# A nanobody against the core-binding domain of XerC

XerC of *Staphylococcus aureus* is a tyrosine recombinase, an enzyme that cuts and rejoins DNA. Its core-binding domain was the target, and the site was a largely helical surface approached by the three binding loops of a nanobody, CDR1, CDR2 and CDR3.

Target sequence: MNHIQDAFLNTLKVERNFSEHTLKSYQDDLIQFNQFLEQEHLELNTFEYRDARNYLSYLYSNHLKRTSVSRKISTLRTFYEYWM

Starting nanobody: EVQLVESGGGLVQAGGSLRLSCAASGFTGSFFRWDWYRQAPGKQRVVVASISFSGRTKYSNSVKGRFTISRDNAKNTVYLQMNSLKPEDTAVYYCAARSFLPGPDTYVYWGQGTQVTVSS

The predicted pose of the binder on its target:
Amino acid sequence: MNHIQDAFLNTLKVERNFSEHTLKSYQDDLIQFNQFLEQEHLELNTFEYRDARNYLSYLYSNHLKRTSVSRKISTLRTFYEYWM
Amino acid sequence: EVQLVESGGGLVQAGGSLRLSCAASGFTGSFFRWDWYRQAPGKQRVVVASISFSGRTKYSNSVKGRFTISRDNAKNTVYLQMNSLKPEDTAVYYCAARSFLPGPDTYVYWGQGTQVTVSS
């Protein structure tokens, strides 16, 4: 986890009163996302729409449930809204 | 059960070429990364080439410019085209595949290996 993602999770905990369960889910989603970024030689600030389509393609090709994919994408959207 | 099976190894003269293949069975998804490793007699297993889900590649310095990794996601197969082979390339070659499923942990699957022998 990088410094910005840690700050994001702390903000959710402290300022928005997210439960430990919800924070764990966000954390797991960010960990998986970071592994994808690493393998694709991407940074948080170079991740673009094309890369998001590749991430979705990877997730769906591995038969994740629609609800699981939606949650992972929601985590990423919330993170980038925080960061931008 | 996930199984990775290498093929295409054999004996070849120095300067020759071989094409290795590795196919996964028992896995209906896609891997976010494939690797080729090799292990020479008495040496540690080392990575020689890697390819990501989107097709980004990396090579060790010892094979750069001579080896080409590629993948076919529809067949769950990875390839290693080996050109300008040298006796130093003699090793057992292993494929490896990596997935996040099922869950946040990374899973690594290994093939059983295929022998490549390059004679001078």
């Amino acid at each position: 986890m990088n410094h910005i993602q840690d700050a994001f999770l702390n903000t959710l905990k402290v300022e928005r009163n997210f439960s430990e369960h919800t924070l764990k889910s966000y954390q797991d989603d960010l960990i998986q996302f970071n592994q994808f970024l690493e393998q694709e030689h991407l940074e948080l600030n170079t991740f673009e729409y094309r890369d998001a389509r590749n991430y979705l393609s990877y997730l769906y090709s591995n038969h994740l449930k629609r609800t699981s994919v939606s949650r992972k994408i929601s985590t990423l959207r919330t993170f980038y809204e925080y960061w931008m | 059960e996930v199984q990775l099976v290498e093929s295409g190894g054999g004996l070849v003269q120095a300067g020759g070429s071989l094409r290795l293949s590795c196919a996964a069975s028992g896995f209906t998804g896609s891997f976010f990364r494939w690797d080729w490793y090799r292990q020479a007699p008495g040496k540690q297993r080392v990575v020689v080439a890697s390819i990501s889900f989107s097709g980004r590649t990396k090579y060790s310095n010892s094979v750069k410019g001579r080896f080409t990794i590629s993948r076919d996601n529809a067949k769950n197969t990875v390839y290693l085209q080996m050109n300008s082979l040298k006796p130093e390339d003699t090793a057992v070659y292993y494929c490896a595949a990596r997935s996040f499923l099922p869950g946040p942990d990374t899973y690594v699957y290994w093939g059983q290996g295929t022998q490549v022998t390059v004679s001078s």

Residues are numbered sequentially along each chain, without an antibody numbering scheme. Initially, CDR1 reached from target Gln39 to His63, CDR2 gathered around target Glu40 and His41, and CDR3 lay against target Asp28, Gln32, Gln35 and Tyr58. Each mutant was compared with the parent sequence, meaning the best design up to that point. All structures and binding effects were computed rather than measured.

## CDR3 and its neighbours in CDR1

With glycine in place of Phe31 and histidine in place of Pro104, the binder roughly matched the parent sequence in predicted binding. Phe31 had only grazed target Tyr58, while Pro104 had rested against target Asp28. The new residues formed backbone hydrogen bonds to target Gln39 and Gln35, respectively, but binder Ser30 lost its bonds to target Ser61 and Asn62. Gains and losses may have cancelled, and neither mutation was kept.

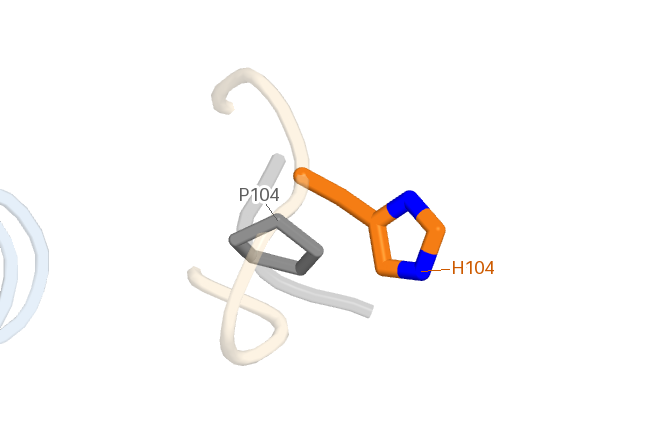
Histidine in place of Pro104, with the old binder laid onto the new pose, the old side chain gray and the new orange; target residues, blue in close-ups, were too distant to be drawn. Throughout, dashed lines are the polar contacts of just the one model drawn; the description keeps to bonds found in a majority of the models.

Serine in place of Leu101 left the predicted advantage with the parent sequence. Leucine had lain against target Asn62 and Leu64, whereas the mutant could not be placed reliably on the target. A small polar side chain probably could not replace that nonpolar packing.

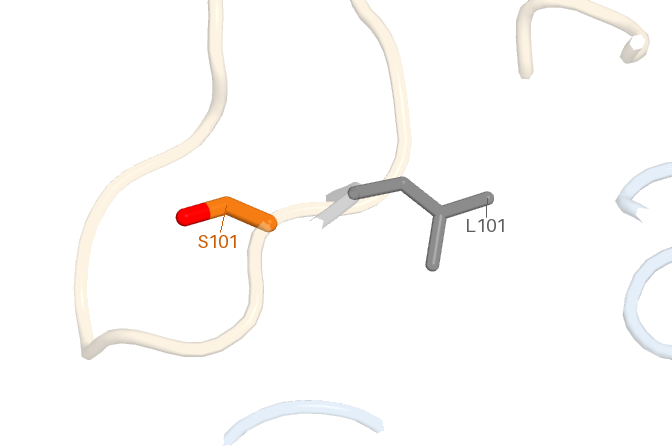
Serine in place of Leu101, with the old binder laid onto the new pose and no target residue near enough to be drawn.

If leucine took the place of Thr106, the parent sequence was expected to be about equalled, and it was retained. The threonine's hydrogen bond to target Gln35 disappeared, and leucine found no lasting partner. That bond appeared dispensable, although new packing elsewhere, including binder Leu101 against target Leu59, may have compensated.

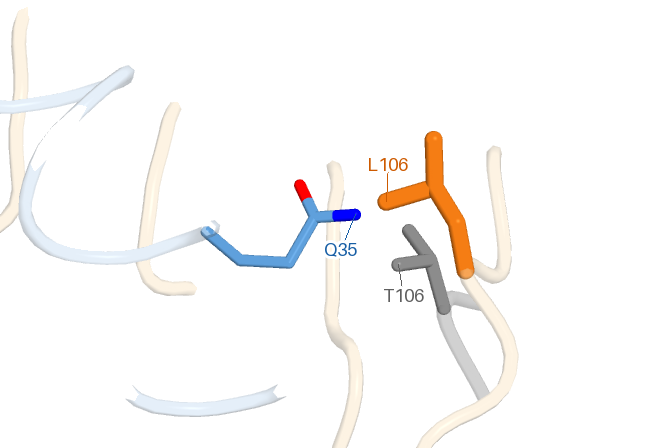
Leucine in place of Thr106, with target Gln35.

Modelling suggested that, with tyrosine in place of Phe32 and aspartate in place of Gly103, the binder retained its affinity. Tyrosine met target Gln39 and Tyr58 as phenylalanine had, its hydroxyl adding no hydrogen bond. Aspartate gave up the glycine's backbone bond to target Gln32 and merely brushed that residue. The pair was not carried forward.

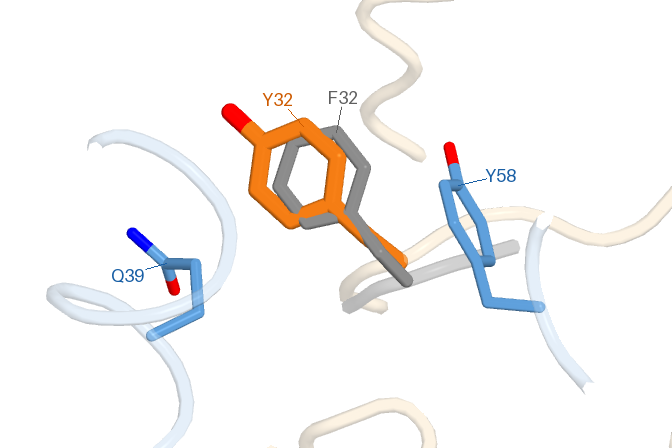
Tyrosine in place of Phe32, with target Gln39 and Tyr58.

With aspartate in place of Pro104, the binder was predicted to underperform the parent sequence. Proline had touched target Asp28, so a carboxylate here may have been repelled by that acidic neighbour. The mutant yielded no dependable complex in which to check this.

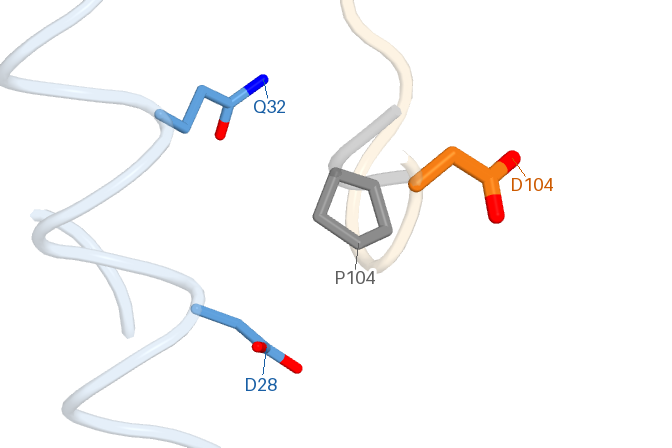
Aspartate in place of Pro104, with target Asp28 and Gln32.

## Around target Glu40 and along the rim

Tyrosine in place of Ser52 was compared with the parent sequence, and the computed advantage went to the parent. Serine had nestled against target Glu40 and hydrogen-bonded to it. Tyrosine lay against target Gln39 instead, and binder Phe53 and Ser54 lost their backbone bonds to the glutamate. The ring was probably too large to put its hydroxyl where serine's had been.

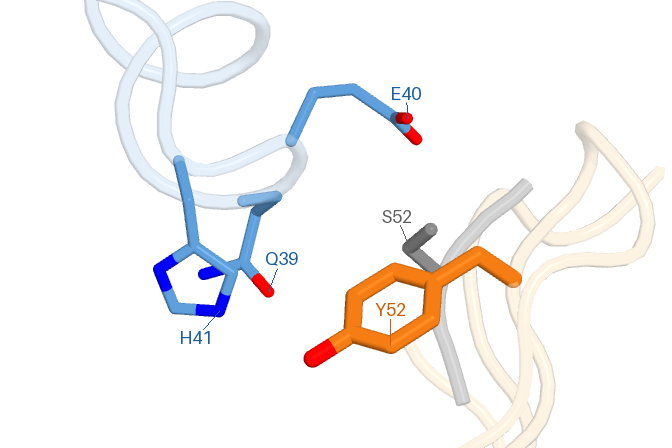
Tyrosine in place of Ser52, with target Gln39, Glu40 and His41.

If glutamine replaced Lys58 and leucine replaced Gly103, predicted binding stayed about level. Glutamine kept the lysine's contact with target His41 and added a hydrogen bond. Leucine traded the backbone bond to target Gln32 for packing against it and Asp28, which binder Pro104 no longer touched. These exchanges left the parent sequence in place.

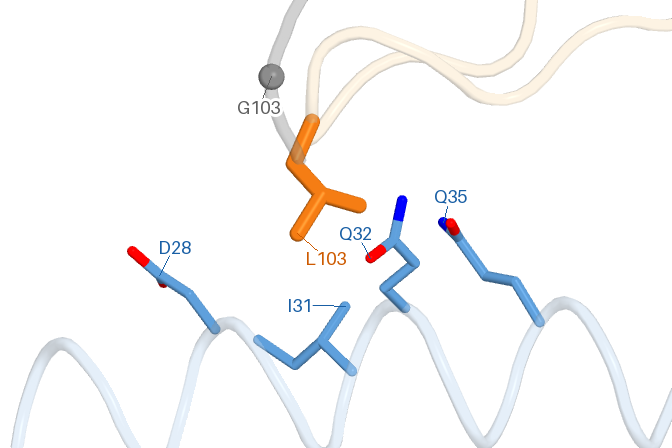
Leucine in place of Gly103, with target Asp28, Ile31, Gln32 and Gln35.

Modelling indicated that affinity was preserved with serine in place of Thr28 and leucine in place of Gly103. Binder residue 28 held target His63 through its backbone, which either side chain allowed. Leucine again settled against target Gln32 as binder Pro104 lost touch with target Asp28. Neither mutation was adopted.

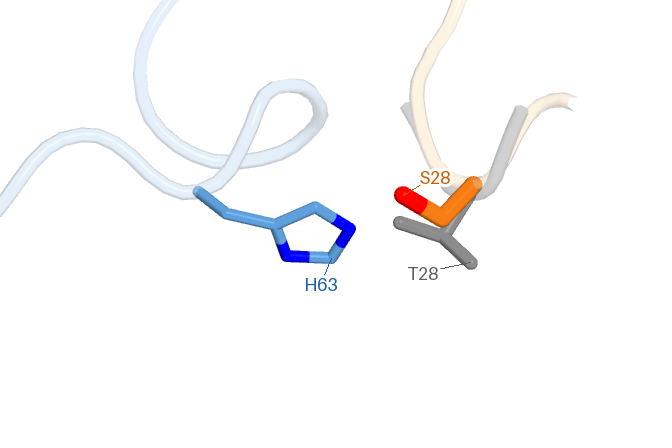
Serine in place of Thr28, with target His63.

With threonine in place of Ser52, the binder was predicted to match the parent sequence, which remained unchanged. Threonine preserved the hydrogen bond to target Glu40, though not the packing. Binder Phe53 and Ser54 lost the same backbone bonds as in the Tyr52 mutant, suggesting that tyrosine had suffered more from its bulk or its own missing bond.

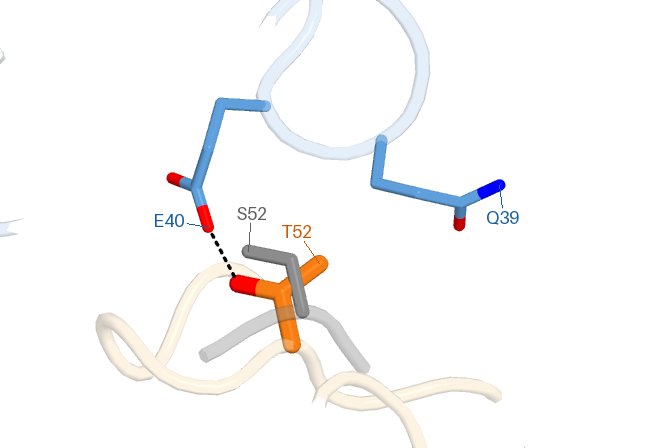
Threonine in place of Ser52, with target Gln39 and Glu40.

Methionine in place of Ser30, together with tyrosine in place of Phe53, gave a computed tie with the parent sequence. Methionine kept the backbone bond to target Asn62 but lost the serine's bond to target Ser61. Tyrosine preserved the ring's packing against target Ser57 and Tyr58 while adding hydrogen bonds to Ser57 and Ser61. The rearranged polar contacts brought no evident net benefit, and the pair was set aside.

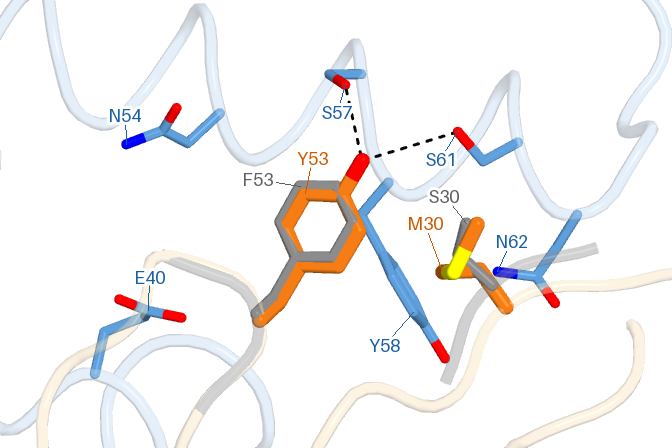
Tyrosine in place of Phe53 and methionine in place of Ser30, with target Glu40, Asn54, Ser57, Tyr58, Ser61 and Asn62.

If glycine took the place of Pro104, the parent sequence was expected to be slightly outperformed. Packing against target Asp28 gave way to a backbone hydrogen bond with target Gln35. Glycine has the flexibility and amide hydrogen that proline lacks, which may have helped the loop settle. Histidine had made such a bond in a double mutant that only tied, so the bond alone was no guarantee. Gly104 entered the parent sequence.

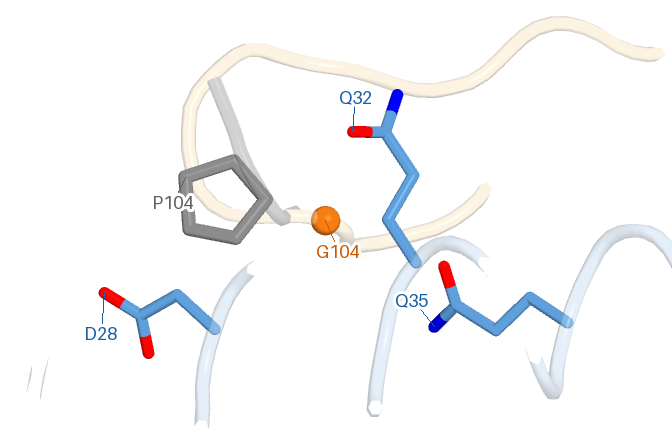
Glycine in place of Pro104, with target Asp28, Gln32 and Gln35.

Modelling suggested that, with tyrosine in place of Gly29 and asparagine in place of Ser52, the binder lost much of its affinity. Gly29 had skimmed target Ser61, Asn62 and His63, and Ser52 had bonded to target Glu40. No credible complex emerged for the mutant. Crowding in CDR1 or disturbed bonding in CDR2 could have been responsible, but the two could not be separated.

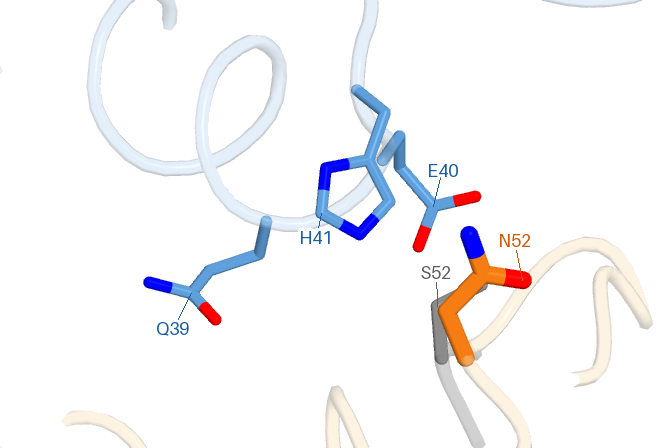
Asparagine in place of Ser52, with target Gln39, Glu40 and His41.

## The aromatic patch and its polar border

With valine in place of Phe100, the binder fell behind the parent sequence in predicted binding. This CDR3 phenylalanine had lain against target Gln35 and Tyr58, whereas valine touched only target Gln32. Binder Arg56 also lost its salt bridge to target Glu40. The cost may have reflected this wider rearrangement as much as the missing ring.

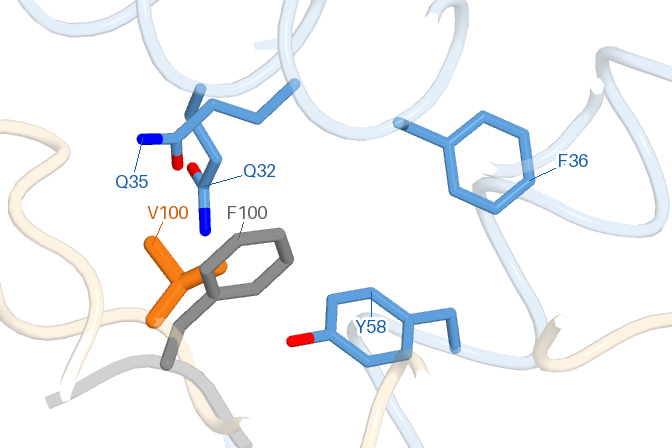
Valine in place of Phe100, with target Gln32, Gln35, Phe36 and Tyr58.

Lysine in place of Ser54 left a large predicted advantage with the parent sequence. Serine had bonded to target Glu40 through both backbone and hydroxyl, and the mutant had no trustworthy bound structure. Although lysine offered a complementary charge, its long side chain probably fitted poorly in this part of CDR2.

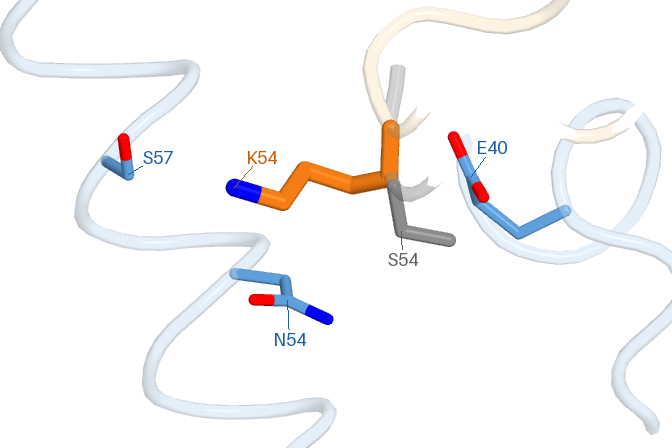
Lysine in place of Ser54, with target Glu40, Asn54 and Ser57.

If glutamine replaced both Arg33 and Lys58, the parent sequence was expected to remain by far the better binder. Arginine had hydrogen-bonded to target Gln39 and lysine had leaned on target His41, but the mutant's placement was uncertain. Because Gln58 had been tolerated earlier, suspicion fell on losing Arg33, or on removing both positive charges at once.

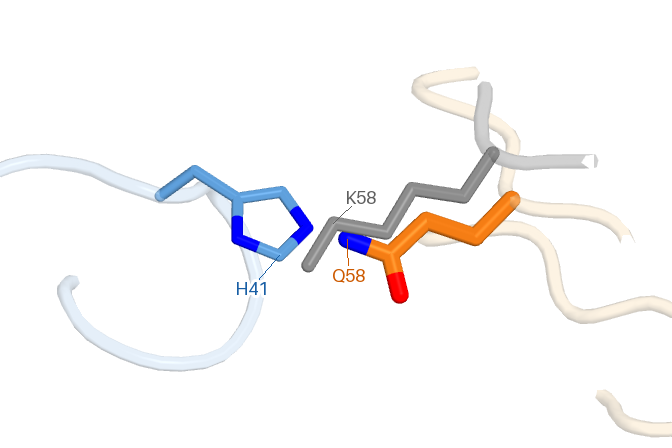
Glutamine in place of Lys58, with target His41.

In the models, the binder retained its affinity with histidine in place of Arg56 and glutamine in place of Lys58. Arginine had formed salt bridges with target Glu40 and Asp51, but had also approached the like charge of target Arg50. Histidine shed both attraction and repulsion, perhaps in balance, while keeping the bond to the Glu40 backbone. Both new residues touched target His41, and neither was kept. Binder Arg33 lost its bond to target Gln39, so that bond seemed not to be essential.

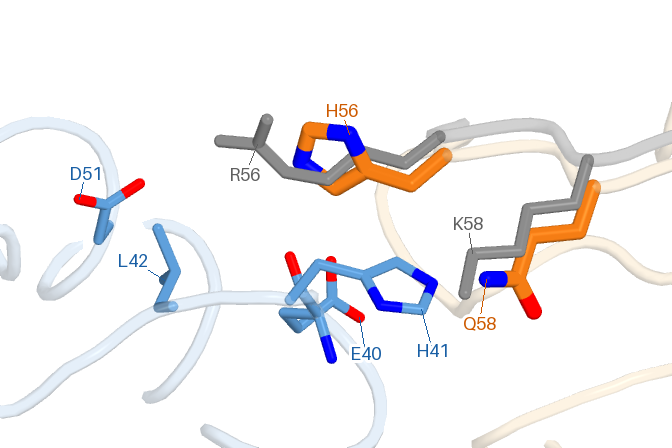
Histidine in place of Arg56 and glutamine in place of Lys58, with target Glu40, His41, Leu42 and Asp51.

With tyrosine in place of Arg56 and isoleucine in place of Phe100, the binder was computed to match the parent sequence, which stood. Tyrosine exchanged the arginine's charged contacts for packing against target His41. Isoleucine still reached target Gln35 and Tyr58 and added Gln32, suggesting that an aliphatic side chain could serve at this position.

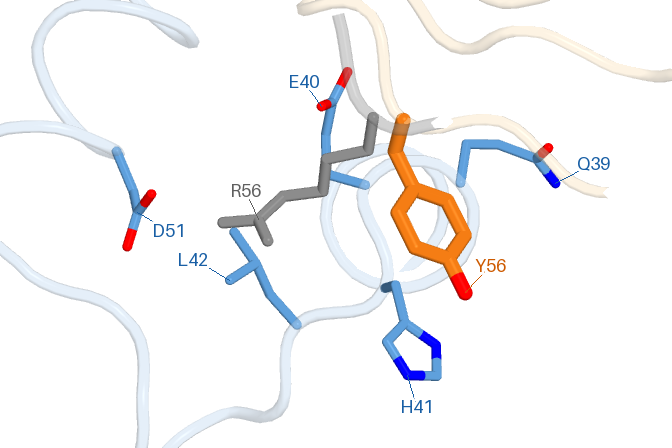
Tyrosine in place of Arg56, with target Gln39, Glu40, His41, Leu42 and Asp51.

Isoleucine in place of Phe32 was set against the parent sequence, and the predicted advantage went to the mutant. This CDR1 residue kept its contacts with target Gln39 and Tyr58 and now reached Phe36, while binder Ser54 gained contact with target Asn54. The branched side chain probably fitted the aromatic patch more closely than the flat ring of phenylalanine or tyrosine. Ile32 was carried forward.

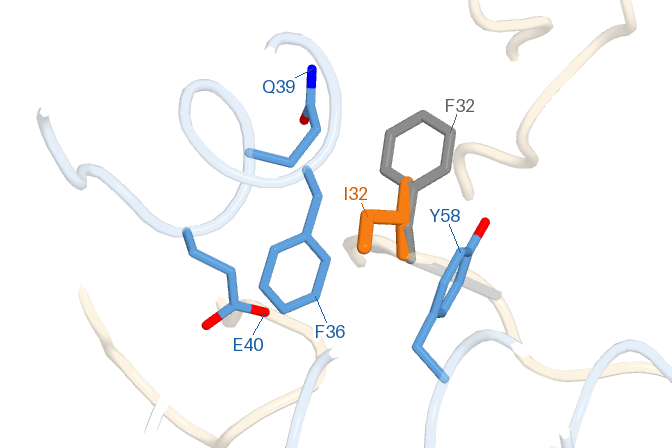
Isoleucine in place of Phe32, with target Phe36, Gln39, Glu40 and Tyr58.

If glycine replaced Ser54 and valine replaced Phe100, the parent sequence was expected to be narrowly surpassed, and both mutations were adopted. Glycine kept the backbone bond to target Glu40, giving up the hydroxyl bond and the contact with target Asn54. Valine held target Gln35 but not Tyr58. These diminished contacts did not explain the gain. Since valine alone had been unfavourable, its effect may have depended on binder Gly54 or Ile32.

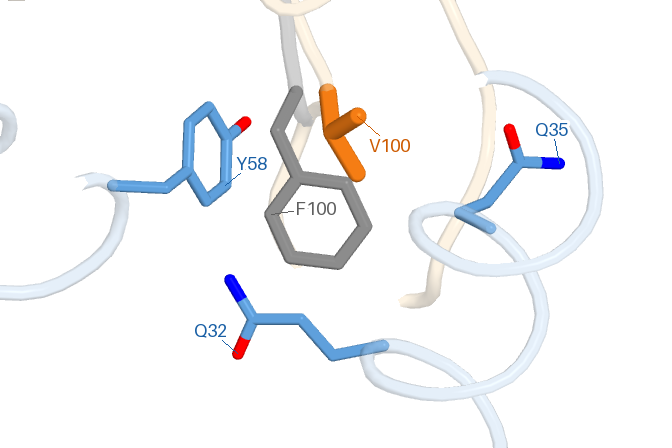
Valine in place of Phe100, with target Gln32, Gln35 and Tyr58.

## The interface as a whole

The best design carried Ile32, Gly54, Val100 and Gly104. It was predicted to bind far better than the starting nanobody, with moderate confidence in the modelled interface.

Final nanobody: EVQLVESGGGLVQAGGSLRLSCAASGFTGSFIRWDWYRQAPGKQRVVVASISFGGRTKYSNSVKGRFTISRDNAKNTVYLQMNSLKPEDTAVYYCAARSVLPGGDTYVYWGQGTQVTVSS

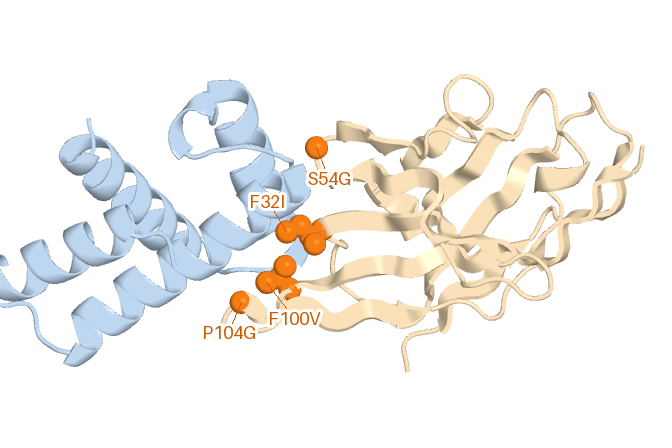
The final complex, with the target pale blue, the binder pale orange and side chains that differ from the start as orange spheres.

The predictions favoured a binder that covered target Phe36 and Tyr58 with nonpolar side chains and surrounded target Glu40 with hydrogen-bond donors. On the binder, the clearest preference was for isoleucine at position 32, alongside an aromatic ring at 53. CDR2 fared best with a small hydroxyl-bearing residue at 52 and glycine or serine at 54. In CDR3, the models favoured leucine at 101 and, slightly, glycine at 104, while position 100 accepted several nonpolar residues, depending on context, in designs where it touched target Gln35.

Binder positions 28 and 30 held the rim through their backbones and, like 56, 58, 103 and 106, tolerated substitution. The predictions argued against tyrosine at 52, lysine at 54, serine at 101 and aspartate at 104. They also weighed heavily against pairing Tyr29 with Asn52, and against replacing both Arg33 and Lys58 with glutamine.